The target is a DUF2158 domain-containing protein from Pseudomonadota, and the sequence used may represent just one domain. The binder is a nanobody (VHH) of 124 residues, numbered sequentially rather than by an antibody convention.

Target sequence: MDLKPGDIVMLKSGGQAMTVAEAGEDSAVCLWMGEEGDLFRETLPLAVLDSIAVEVDDEDDNDDLDEDEQTKVA

Starting nanobody: QVQLVESGGGLVQTGDSLRLSCAASGRINSNFMMGWFRQAPGKERELVAAIRLATRTLYYADFAKGRFTISRDNAKNMLYLRMSSLKPEDTAVYYCAAVEGSYDYLGAAEYDYWGQGTQVTVSS

Co-folded model of the target and the binder:
């Protein structure tokens, strides 16, 4: 597993998605947001992390656009 | 109040493809996260893939990357998991799950609504 800043990980045990801030040889600095908006930061061993692939389904959203262009004033 | 019903499981061979379906009923809105989890015998339930409905952000476990695709049919309130290149280690009960909330929850413990599960067995 080769992590880079910006990659998404999770603990093998579950929980929230976490963002990698720094990747080391055996550990990574992981960030996540708390319920009150607090930013949490922990250095975690790579052995307890799973890499998570992230994609955005953007094309279908545009085709199914709910946005109404009738917000004209004239 | 949400009900989830999975279908599409079965016995397949190594290398096969299979599509799982999850019919959702009840009040699902954009403030939900939905996902697929699996549980092999003697193991804990683990994330396969999840979608944040509001942003349509897709999350895939590492073992699913490149082999599995989560998708949603907005009009029919359906969630799908297309699985390809199946291996014996993919043998498990697959669950559809949902939770209402603001965070991108990826662990099974955070999900409130669960289907009954559908068995997928991949023979060598």
């Amino acid at each position: 597993m080769d992590l880079k800043p910006g990659d998404i990980v999770m603990l093998k045990s579950g929980g929230q998605a976490m963002t990698v801030a720094e990747a080391g040889e055996d550990s990574a600095v992981c960030l996540w947001m708390g319920e009150e908006g607090d930013l949490f930061r922990e250095t975690l061993p790579l052995a307890v992390l799973d890499s998570i692939a992230v994609e955005v389904d953007d094309e279908d959203d545009n085709d199914d656009l709910d946005e109404d262009e009738q917000t004209k004033v004239a | 109040q949400v009900q989830l019903v999975e279908s599409g499981g079965g016995l397949v061979q190594t290398g096969d493809s299979l599509r799982l379906s999850c019919a959702a009923s009840g009040r699902i809105n954009s403030n939900f996260m939905m996902g697929w989890f699996r549980q092999a015998p003697g193991k804990e339930r683990e994330l396969v893939a999840a979608i944040r409905l509001a942003t349509r952000t897709l999350y895939y476990a590492d073992f699913a990357k490149g082999r599995f695709t989560i998708s949603r049919d907005n009009a029919k309130n359906m969630l799908y998991l297309r699985m390809s290149s199946l291996k014996p280690e993919d043998t498990a009960v697959y669950y559809c799950a949902a939770v209402e909330g603001s965070y991108d929850y990826l662990g099974a413990a955070e999900y409130d609504y669960w289907g009954q599960g559908t068995q997928v067995t991949v023979s060598s």

The target's site combines strand residues, including Met10 and Ala53 through Asp57, with loop residues Gly14 through Ala17, Glu35 and Ile52. The nanobody's CDR2 and adjoining framework lie along the strand, while CDR3 meets the loops.

All structures and outcomes here are computed, and none is measured in the laboratory. Each variant is made from and compared with the template, the best design so far. Mutations are always in the nanobody.

## Variant 1: Positions 55 and 103

In Thr55→Val + Tyr103→Glu, the original CDR2 threonine only grazes target Val56. The CDR3 tyrosine rests against target Gln16, Gly34 and Glu35 and hydrogen-bonds to the backbone of Gly34 and Glu35.

Predicted affinity turns out lower, and the variant has no reliable placement. A carboxylate near target Glu35 may be repelled, but the two mutations cannot be judged separately.

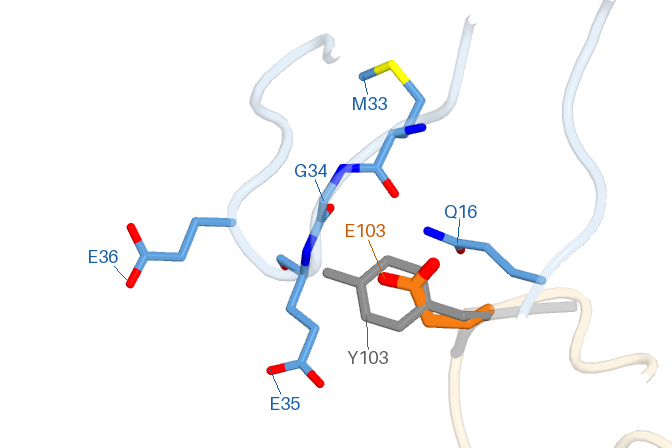
Tyr103→Glu near target Gln16 and Met33 through Glu36, with the old side chain gray, the new one orange and target residues blue. These views use one predicted model apiece and draw its polar contacts as dashes; the text goes by what most predictions agree on, which may be fewer bonds.

## Variant 2: Positions 103 and 106

Tyr103→Ile + Leu106→Gln replaces the same tyrosine along with a CDR3 leucine that packs against target Met10, Ala17 and Ile52 and shares a backbone hydrogen bond with Gly15.

This variant is predicted to be a much weaker binder, and its orientation is uncertain. A polar amide would suit the leucine's hydrophobic surroundings poorly, although the isoleucine may also contribute.

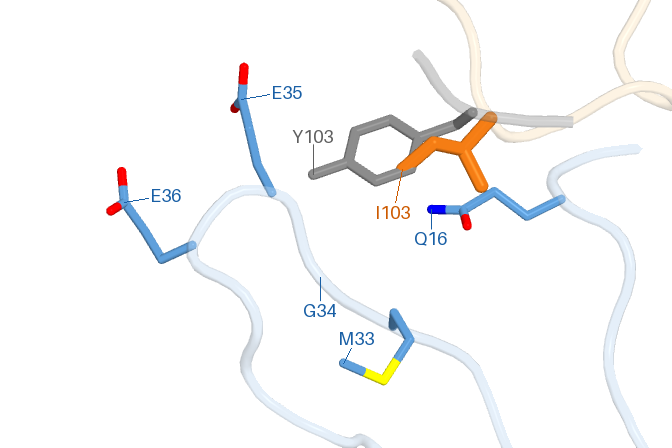
Tyr103→Ile laid onto the template's pose, near target Gln16, Gly34 and Glu35.

## Variant 3: Position 59

Tyr59→Ile changes a CDR2 ring that lies against target Ile52 and Val54.

The computed outcome for target engagement is a loss, with no dependable model of the complex. Isoleucine is hydrophobic, but its shorter, branched shape probably cannot cover these residues as a flat ring does.

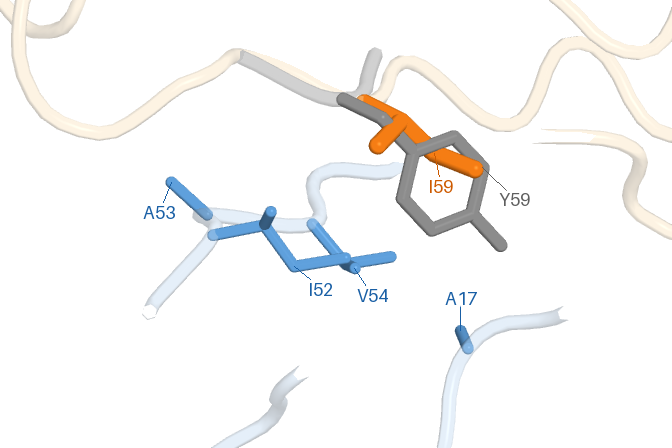
Tyr59→Ile beside target Ala17, Ile52, Ala53 and Val54.

## Variant 4: Position 109

Ala109→Gly removes a methyl group from a CDR3 position with no persistent target contact.

Predicted affinity is essentially unchanged. Glycine also stays clear of the target, suggesting that the methyl matters little. Nanobody Arg56 gains a hydrogen bond to the backbone of target Asp57 without evident benefit, and the starting design remains the template.

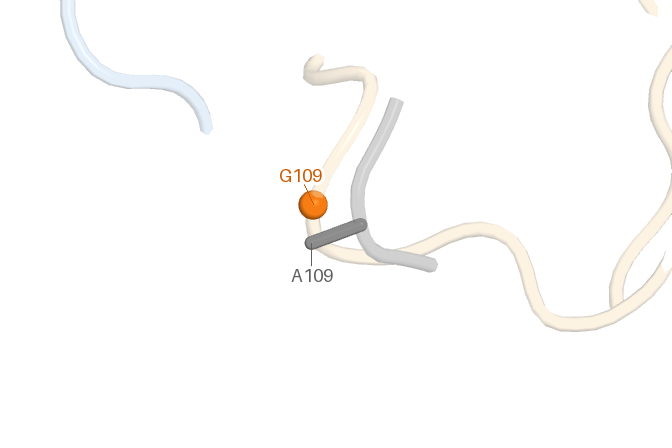
Ala109→Gly, with no target residue close enough to draw.

## Variant 5: Positions 99 and 104

Val99→Phe + Asp104→Asn alters two CDR3 residues. The valine has no steady contact with the target, while the aspartate forms a backbone-to-backbone hydrogen bond with target Ala17.

The variant is a stronger binder in the model and becomes the template. Phe99 remains off the interface, Asn104 keeps the backbone bond, and nanobody Tyr105 now packs against target Gly15. Removing a negative charge may help against this acidic protein, or phenylalanine may support the loop; neither mutation can be credited alone.

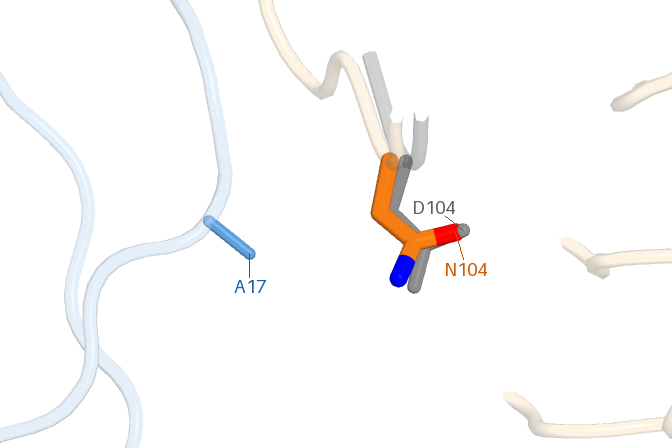
Asp104→Asn beside target Ala17.

## Variant 6: Positions 56 and 106

Arg56→His + Leu106→His replaces a CDR2 arginine that meets target Asp57 through packing, backbone hydrogen bonding and a salt bridge. It also replaces the leucine on target Met10, Ala17 and Ile52.

The predicted effect on engagement is a large loss, and no convincing pose emerges. Histidine is shorter than arginine and mostly neutral, yet more polar than leucine, so either substitution could be responsible.

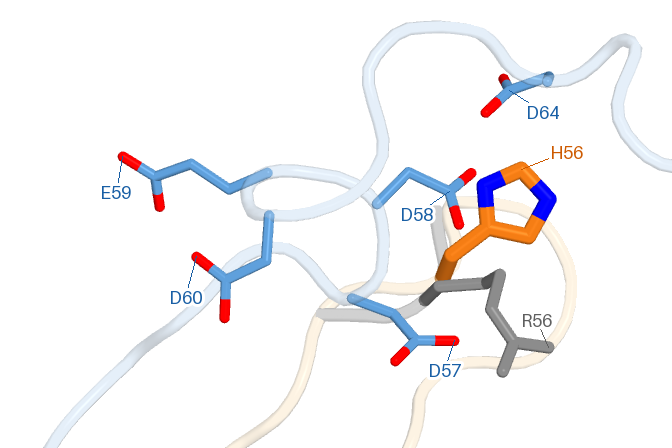
Arg56→His near target Asp57, Asp58, Glu59, Asp60 and Asp64.

## Variant 7: Positions 58 and 59

In Leu58→Gly + Tyr59→Arg, the original leucine packs against target Glu55 and Asp57 and pairs with the Glu55 backbone. The tyrosine covers target Ile52 and Val54.

Computed affinity falls sharply, leaving the binding geometry unresolved. Glycine removes a packing side chain and may loosen the strand, while arginine brings charge to a hydrophobic surface. Both could contribute.

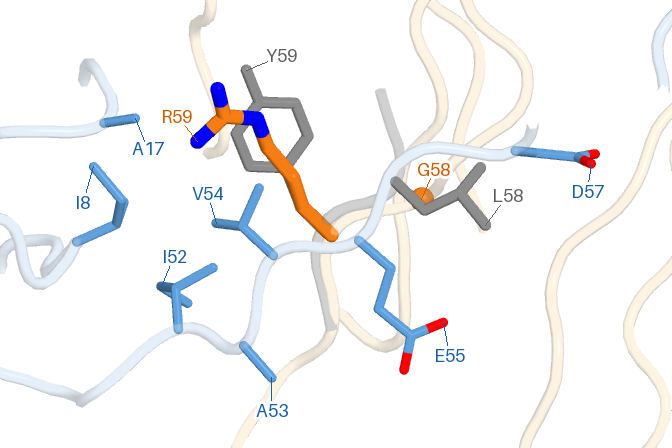
Leu58→Gly + Tyr59→Arg laid onto the template's pose, near target Ile52 through Glu55 and Asp57.

## Variant 8: Positions 56 and 58

Arg56→Ser + Leu58→Ile changes the salt-bridge partner of target Asp57 and the leucine lying against target Glu55 and Asp57.

The variant is expected to bind more weakly, and it cannot be positioned with confidence. Serine cannot form a salt bridge, and isoleucine branches closer to the backbone than leucine, which may disturb packing. Their separate effects are unknown.

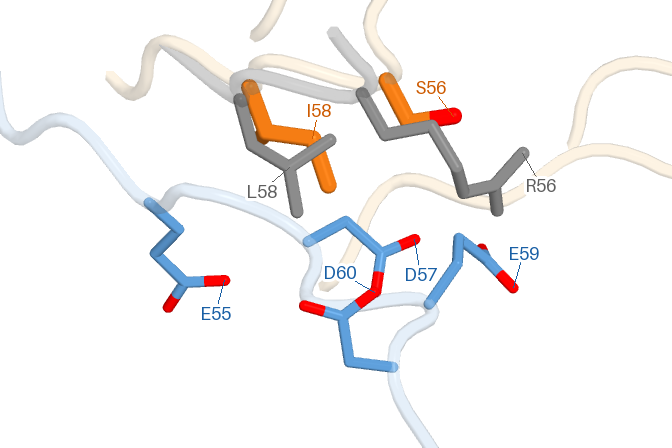
Arg56→Ser + Leu58→Ile near target Glu55, Asp57, Glu59 and Asp60.

## Variant 9: Position 104

Asn104→Trp changes the residue whose backbone hydrogen-bonds to target Ala17.

The modelled outcome is a severe loss, without a trustworthy pose. Even a backbone contact can depend on its side chain: aspartate and asparagine both allow this bond, whereas a bulky indole may crowd the interface or reshape the loop.

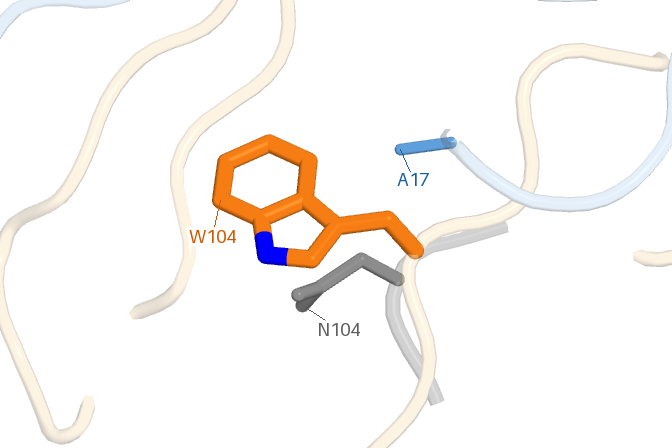
Asn104→Trp laid onto the template's pose, beside target Ala17.

## Variant 10: Position 102

Ser102→Pro replaces a CDR3 serine that makes no lasting contact with the target.

Predicted affinity turns out higher, and this variant becomes the template. Proline makes no steady contact either, so contacts do not explain the gain. Its ring restricts backbone rotation and may hold the adjoining residues in a suitable conformation.

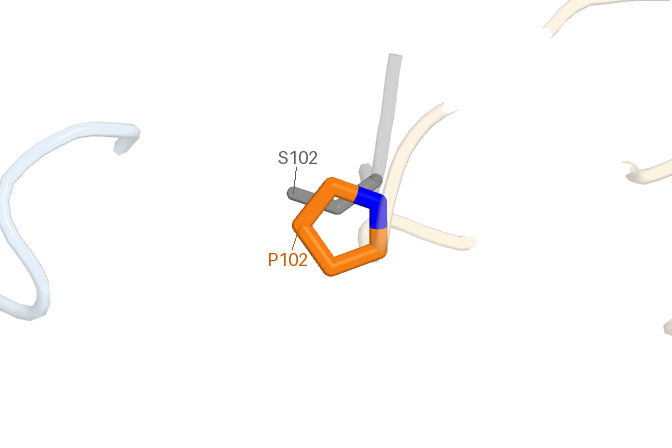
Ser102→Pro, with no target residue near enough to show.

## Variant 11: Position 103

Tyr103→Thr shortens a side chain that, in the current template, touches target Gln16, Met33, Gly34 and Glu35 and hydrogen-bonds to the backbone of Gly34 and Glu35.

The variant is predicted to be a stronger binder and is carried forward. Threonine packs only against target Gln16, so the tyrosine's wider contacts appear dispensable. A compact, beta-branched residue may let the loop settle more comfortably.

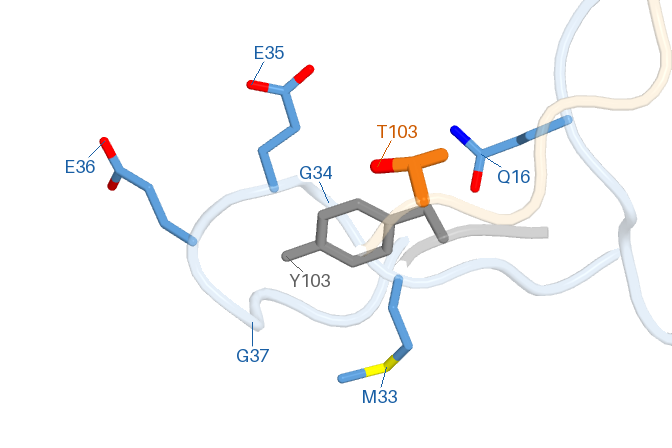
Tyr103→Thr near target Gln16 and Met33 through Gly37.

## Variant 12: Position 103

Thr103→Val exchanges a hydroxyl for a methyl in the side chain resting on target Gln16.

Computed engagement shows no appreciable change, and the template keeps threonine. Valine touches target Gln16 and Glu35, while nanobody Arg56 gains packing against target Glu59. The similar results suggest that compact shape matters more here than the hydroxyl.

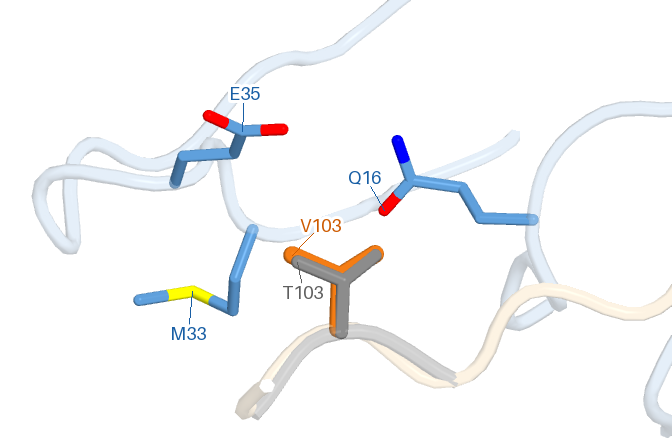
Thr103→Val near target Gln16, Met33 and Glu35, with the template laid onto the new pose.

## Variant 13: Position 107

Gly107→Asn adds a side chain where the CDR3 backbone hydrogen-bonds to the backbone of target Gly15.

Predicted affinity is far lower. Asparagine packs against target Gly14 and Gly15 and hydrogen-bonds to the Gly15 backbone, but the backbone-to-backbone bond is gone. Nanobody Tyr105 loses its packing on Gly15, while Tyr59 gains contact with target Ile8 and Ala17. Glycine probably permits a close approach that the added side chain disrupts.

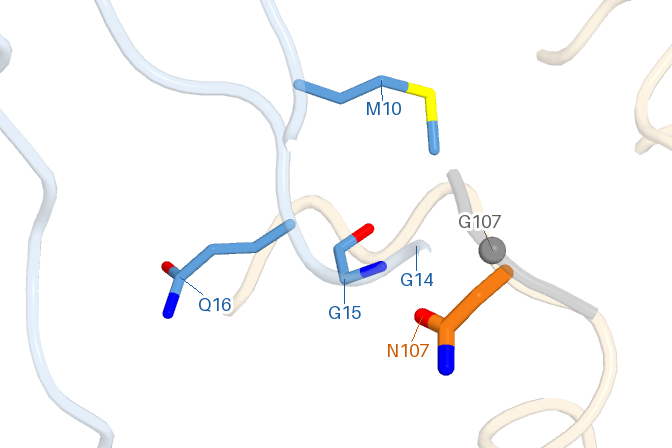
Gly107→Asn near target Met10, Gly14, Gly15 and Gln16.

## Variant 14: Position 105

Tyr105→Phe removes the hydroxyl from a ring that packs against target Gly15 and Gln16; the tyrosine also hydrogen-bonds to target Glu35.

In the model, the variant binds about as well as the template, which is retained. Phenylalanine preserves the packing without the hydrogen bond, implying that the ring supplies most of this residue's contribution.

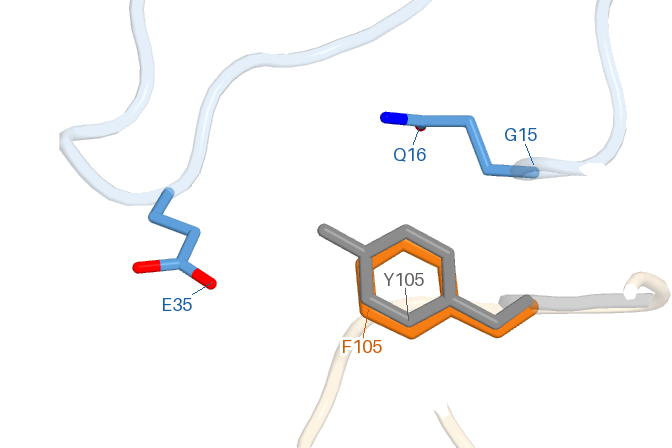
Tyr105→Phe beside target Gly15, Gln16 and Glu35.

## Variant 15: Positions 57 and 103

Thr57→Ser + Thr103→Asn replaces two threonines, the first brushing target Val54 and Glu55 and the second resting on target Gln16.

The predicted outcome is a large loss. Ser57 just reaches target Glu55, while Asn103 hydrogen-bonds to target Gln16 and the Met33 backbone and packs against Glu35. These contacts do not explain the decline. Both mutations remove beta-branching, which may favor the required backbone shape at either position.

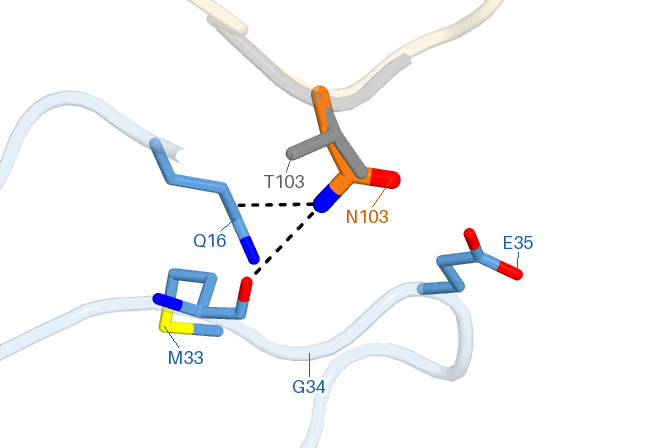
Thr103→Asn near target Gln16, Met33, Gly34 and Glu35.

## Variant 16: Positions 57 and 106

Thr57→Leu + Leu106→Tyr enlarges the threonine at the fringe of target Val54 and Glu55 and the leucine seated on target Met10, Ala17 and Ile52.

Modelled affinity turns out much lower, and no well-defined complex is obtained. Tyrosine may be too large for the leucine's site, but this pair does not separate that effect from the change at position 57.

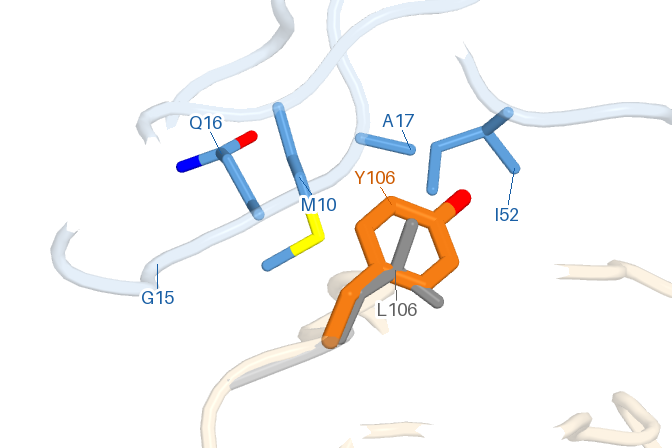
Leu106→Tyr laid onto the template's pose, near target Met10, Gly15, Gln16, Ala17 and Ile52.

## Variant 17: Position 58

Leu58→Glu changes the side chain lying across target Glu55 and Asp57.

The variant is predicted to be a far weaker binder, with no credible placement. Leucine can pack against the carbon portions of these acidic residues, whereas glutamate probably introduces repulsion between like charges.

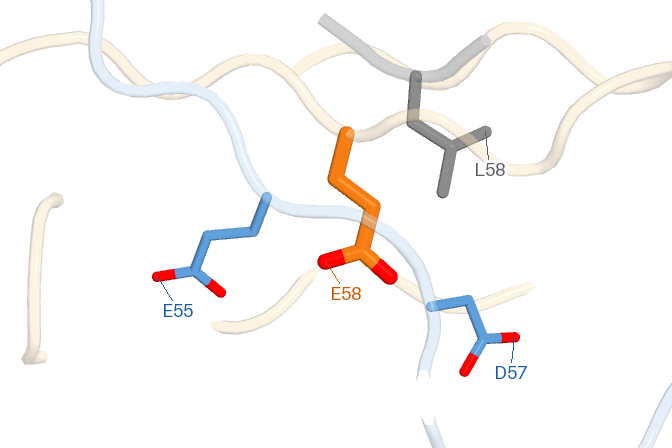
Leu58→Glu beside target Glu55 and Asp57.

## Variant 18: Position 106

Leu106→Tyr alone alters the contact with target Met10, Ala17 and Ile52, leaving nanobody Thr57 intact.

The computed result is a heavy loss of engagement, and the pose is again uncertain. This mutation could therefore account for variant 16 by itself. Together with the glutamine and histidine variants, it suggests a site suited to a medium-sized aliphatic side chain.

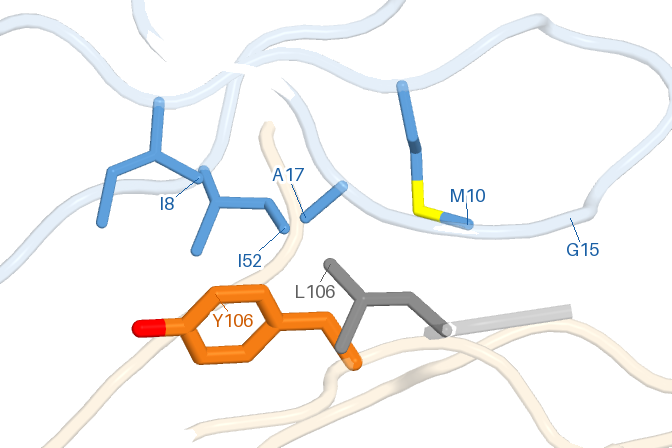
Leu106→Tyr near target Ile8, Met10, Gly15, Ala17 and Ile52.

## Variant 19: Positions 58 and 103

Leu58→Phe + Thr103→Glu replaces the leucine on target Glu55 and Asp57 and the threonine on target Gln16.

Predicted affinity is much lower. Phe58 retains the leucine's packing and backbone bond. Glu103 still touches Gln16 but brings negative charge close to target Glu35, which loses its hydrogen bond to nanobody Tyr105. Repulsion is a plausible cause, consistent with variant 1, although a cost from phenylalanine cannot be excluded.

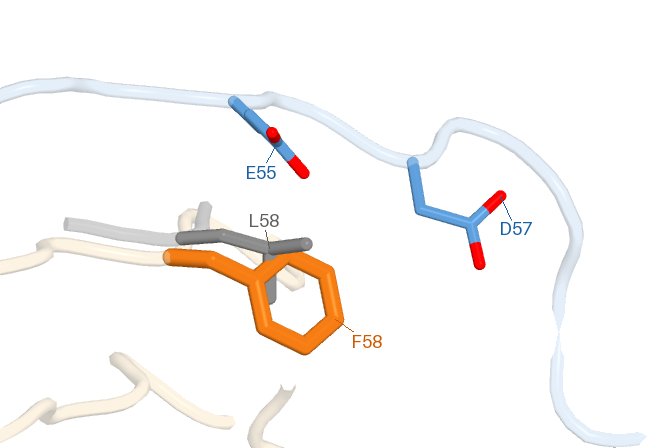
Leu58→Phe beside target Glu55 and Asp57.

## The resulting design

The best design is variant 11, carrying Val99→Phe + Ser102→Pro + Tyr103→Thr + Asp104→Asn. It is predicted to bind far better than the starting nanobody, with moderate confidence in the modelled interface.

Final nanobody: QVQLVESGGGLVQTGDSLRLSCAASGRINSNFMMGWFRQAPGKERELVAAIRLATRTLYYADFAKGRFTISRDNAKNMLYLRMSSLKPEDTAVYYCAAFEGPTNYLGAAEYDYWGQGTQVTVSS

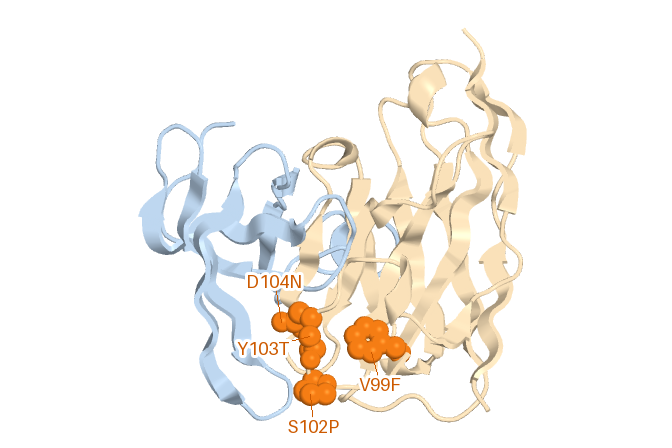
The final complex, with the target pale blue, the nanobody pale orange and side chains that differ from the start shown as orange spheres.

## What the predictions favor

Along the target strand, nanobody Arg56, Leu58 and Tyr60 make backbone hydrogen bonds to target Asp57, Glu55 and Ala53, respectively, and nanobody Lys65 packs against Ala53. The predictions favor keeping leucine at 58 and an aromatic ring at 59 over target Ile52 and Val54. A long, positive side chain at 56 also appears useful, although it was changed only alongside other mutations.

In CDR3, the models favor leucine at 106 for the hydrophobic patch of target Met10, Ala17 and Ile52, and glycine at 107 for close approach to target Gly15. Position 105 accepts tyrosine or phenylalanine, and position 103 does best with compact threonine or valine. Proline at 102 helps without steady target contact, as does the combination of Phe99 with Asn104, whose backbone meets target Ala17.

The predictions argue against negative charge at 58 and probably 103, bulk at 104, polar or oversized residues at 106, and an added side chain at 107. They favor a close fit that preserves backbone pairing, even where another side chain would make more contacts.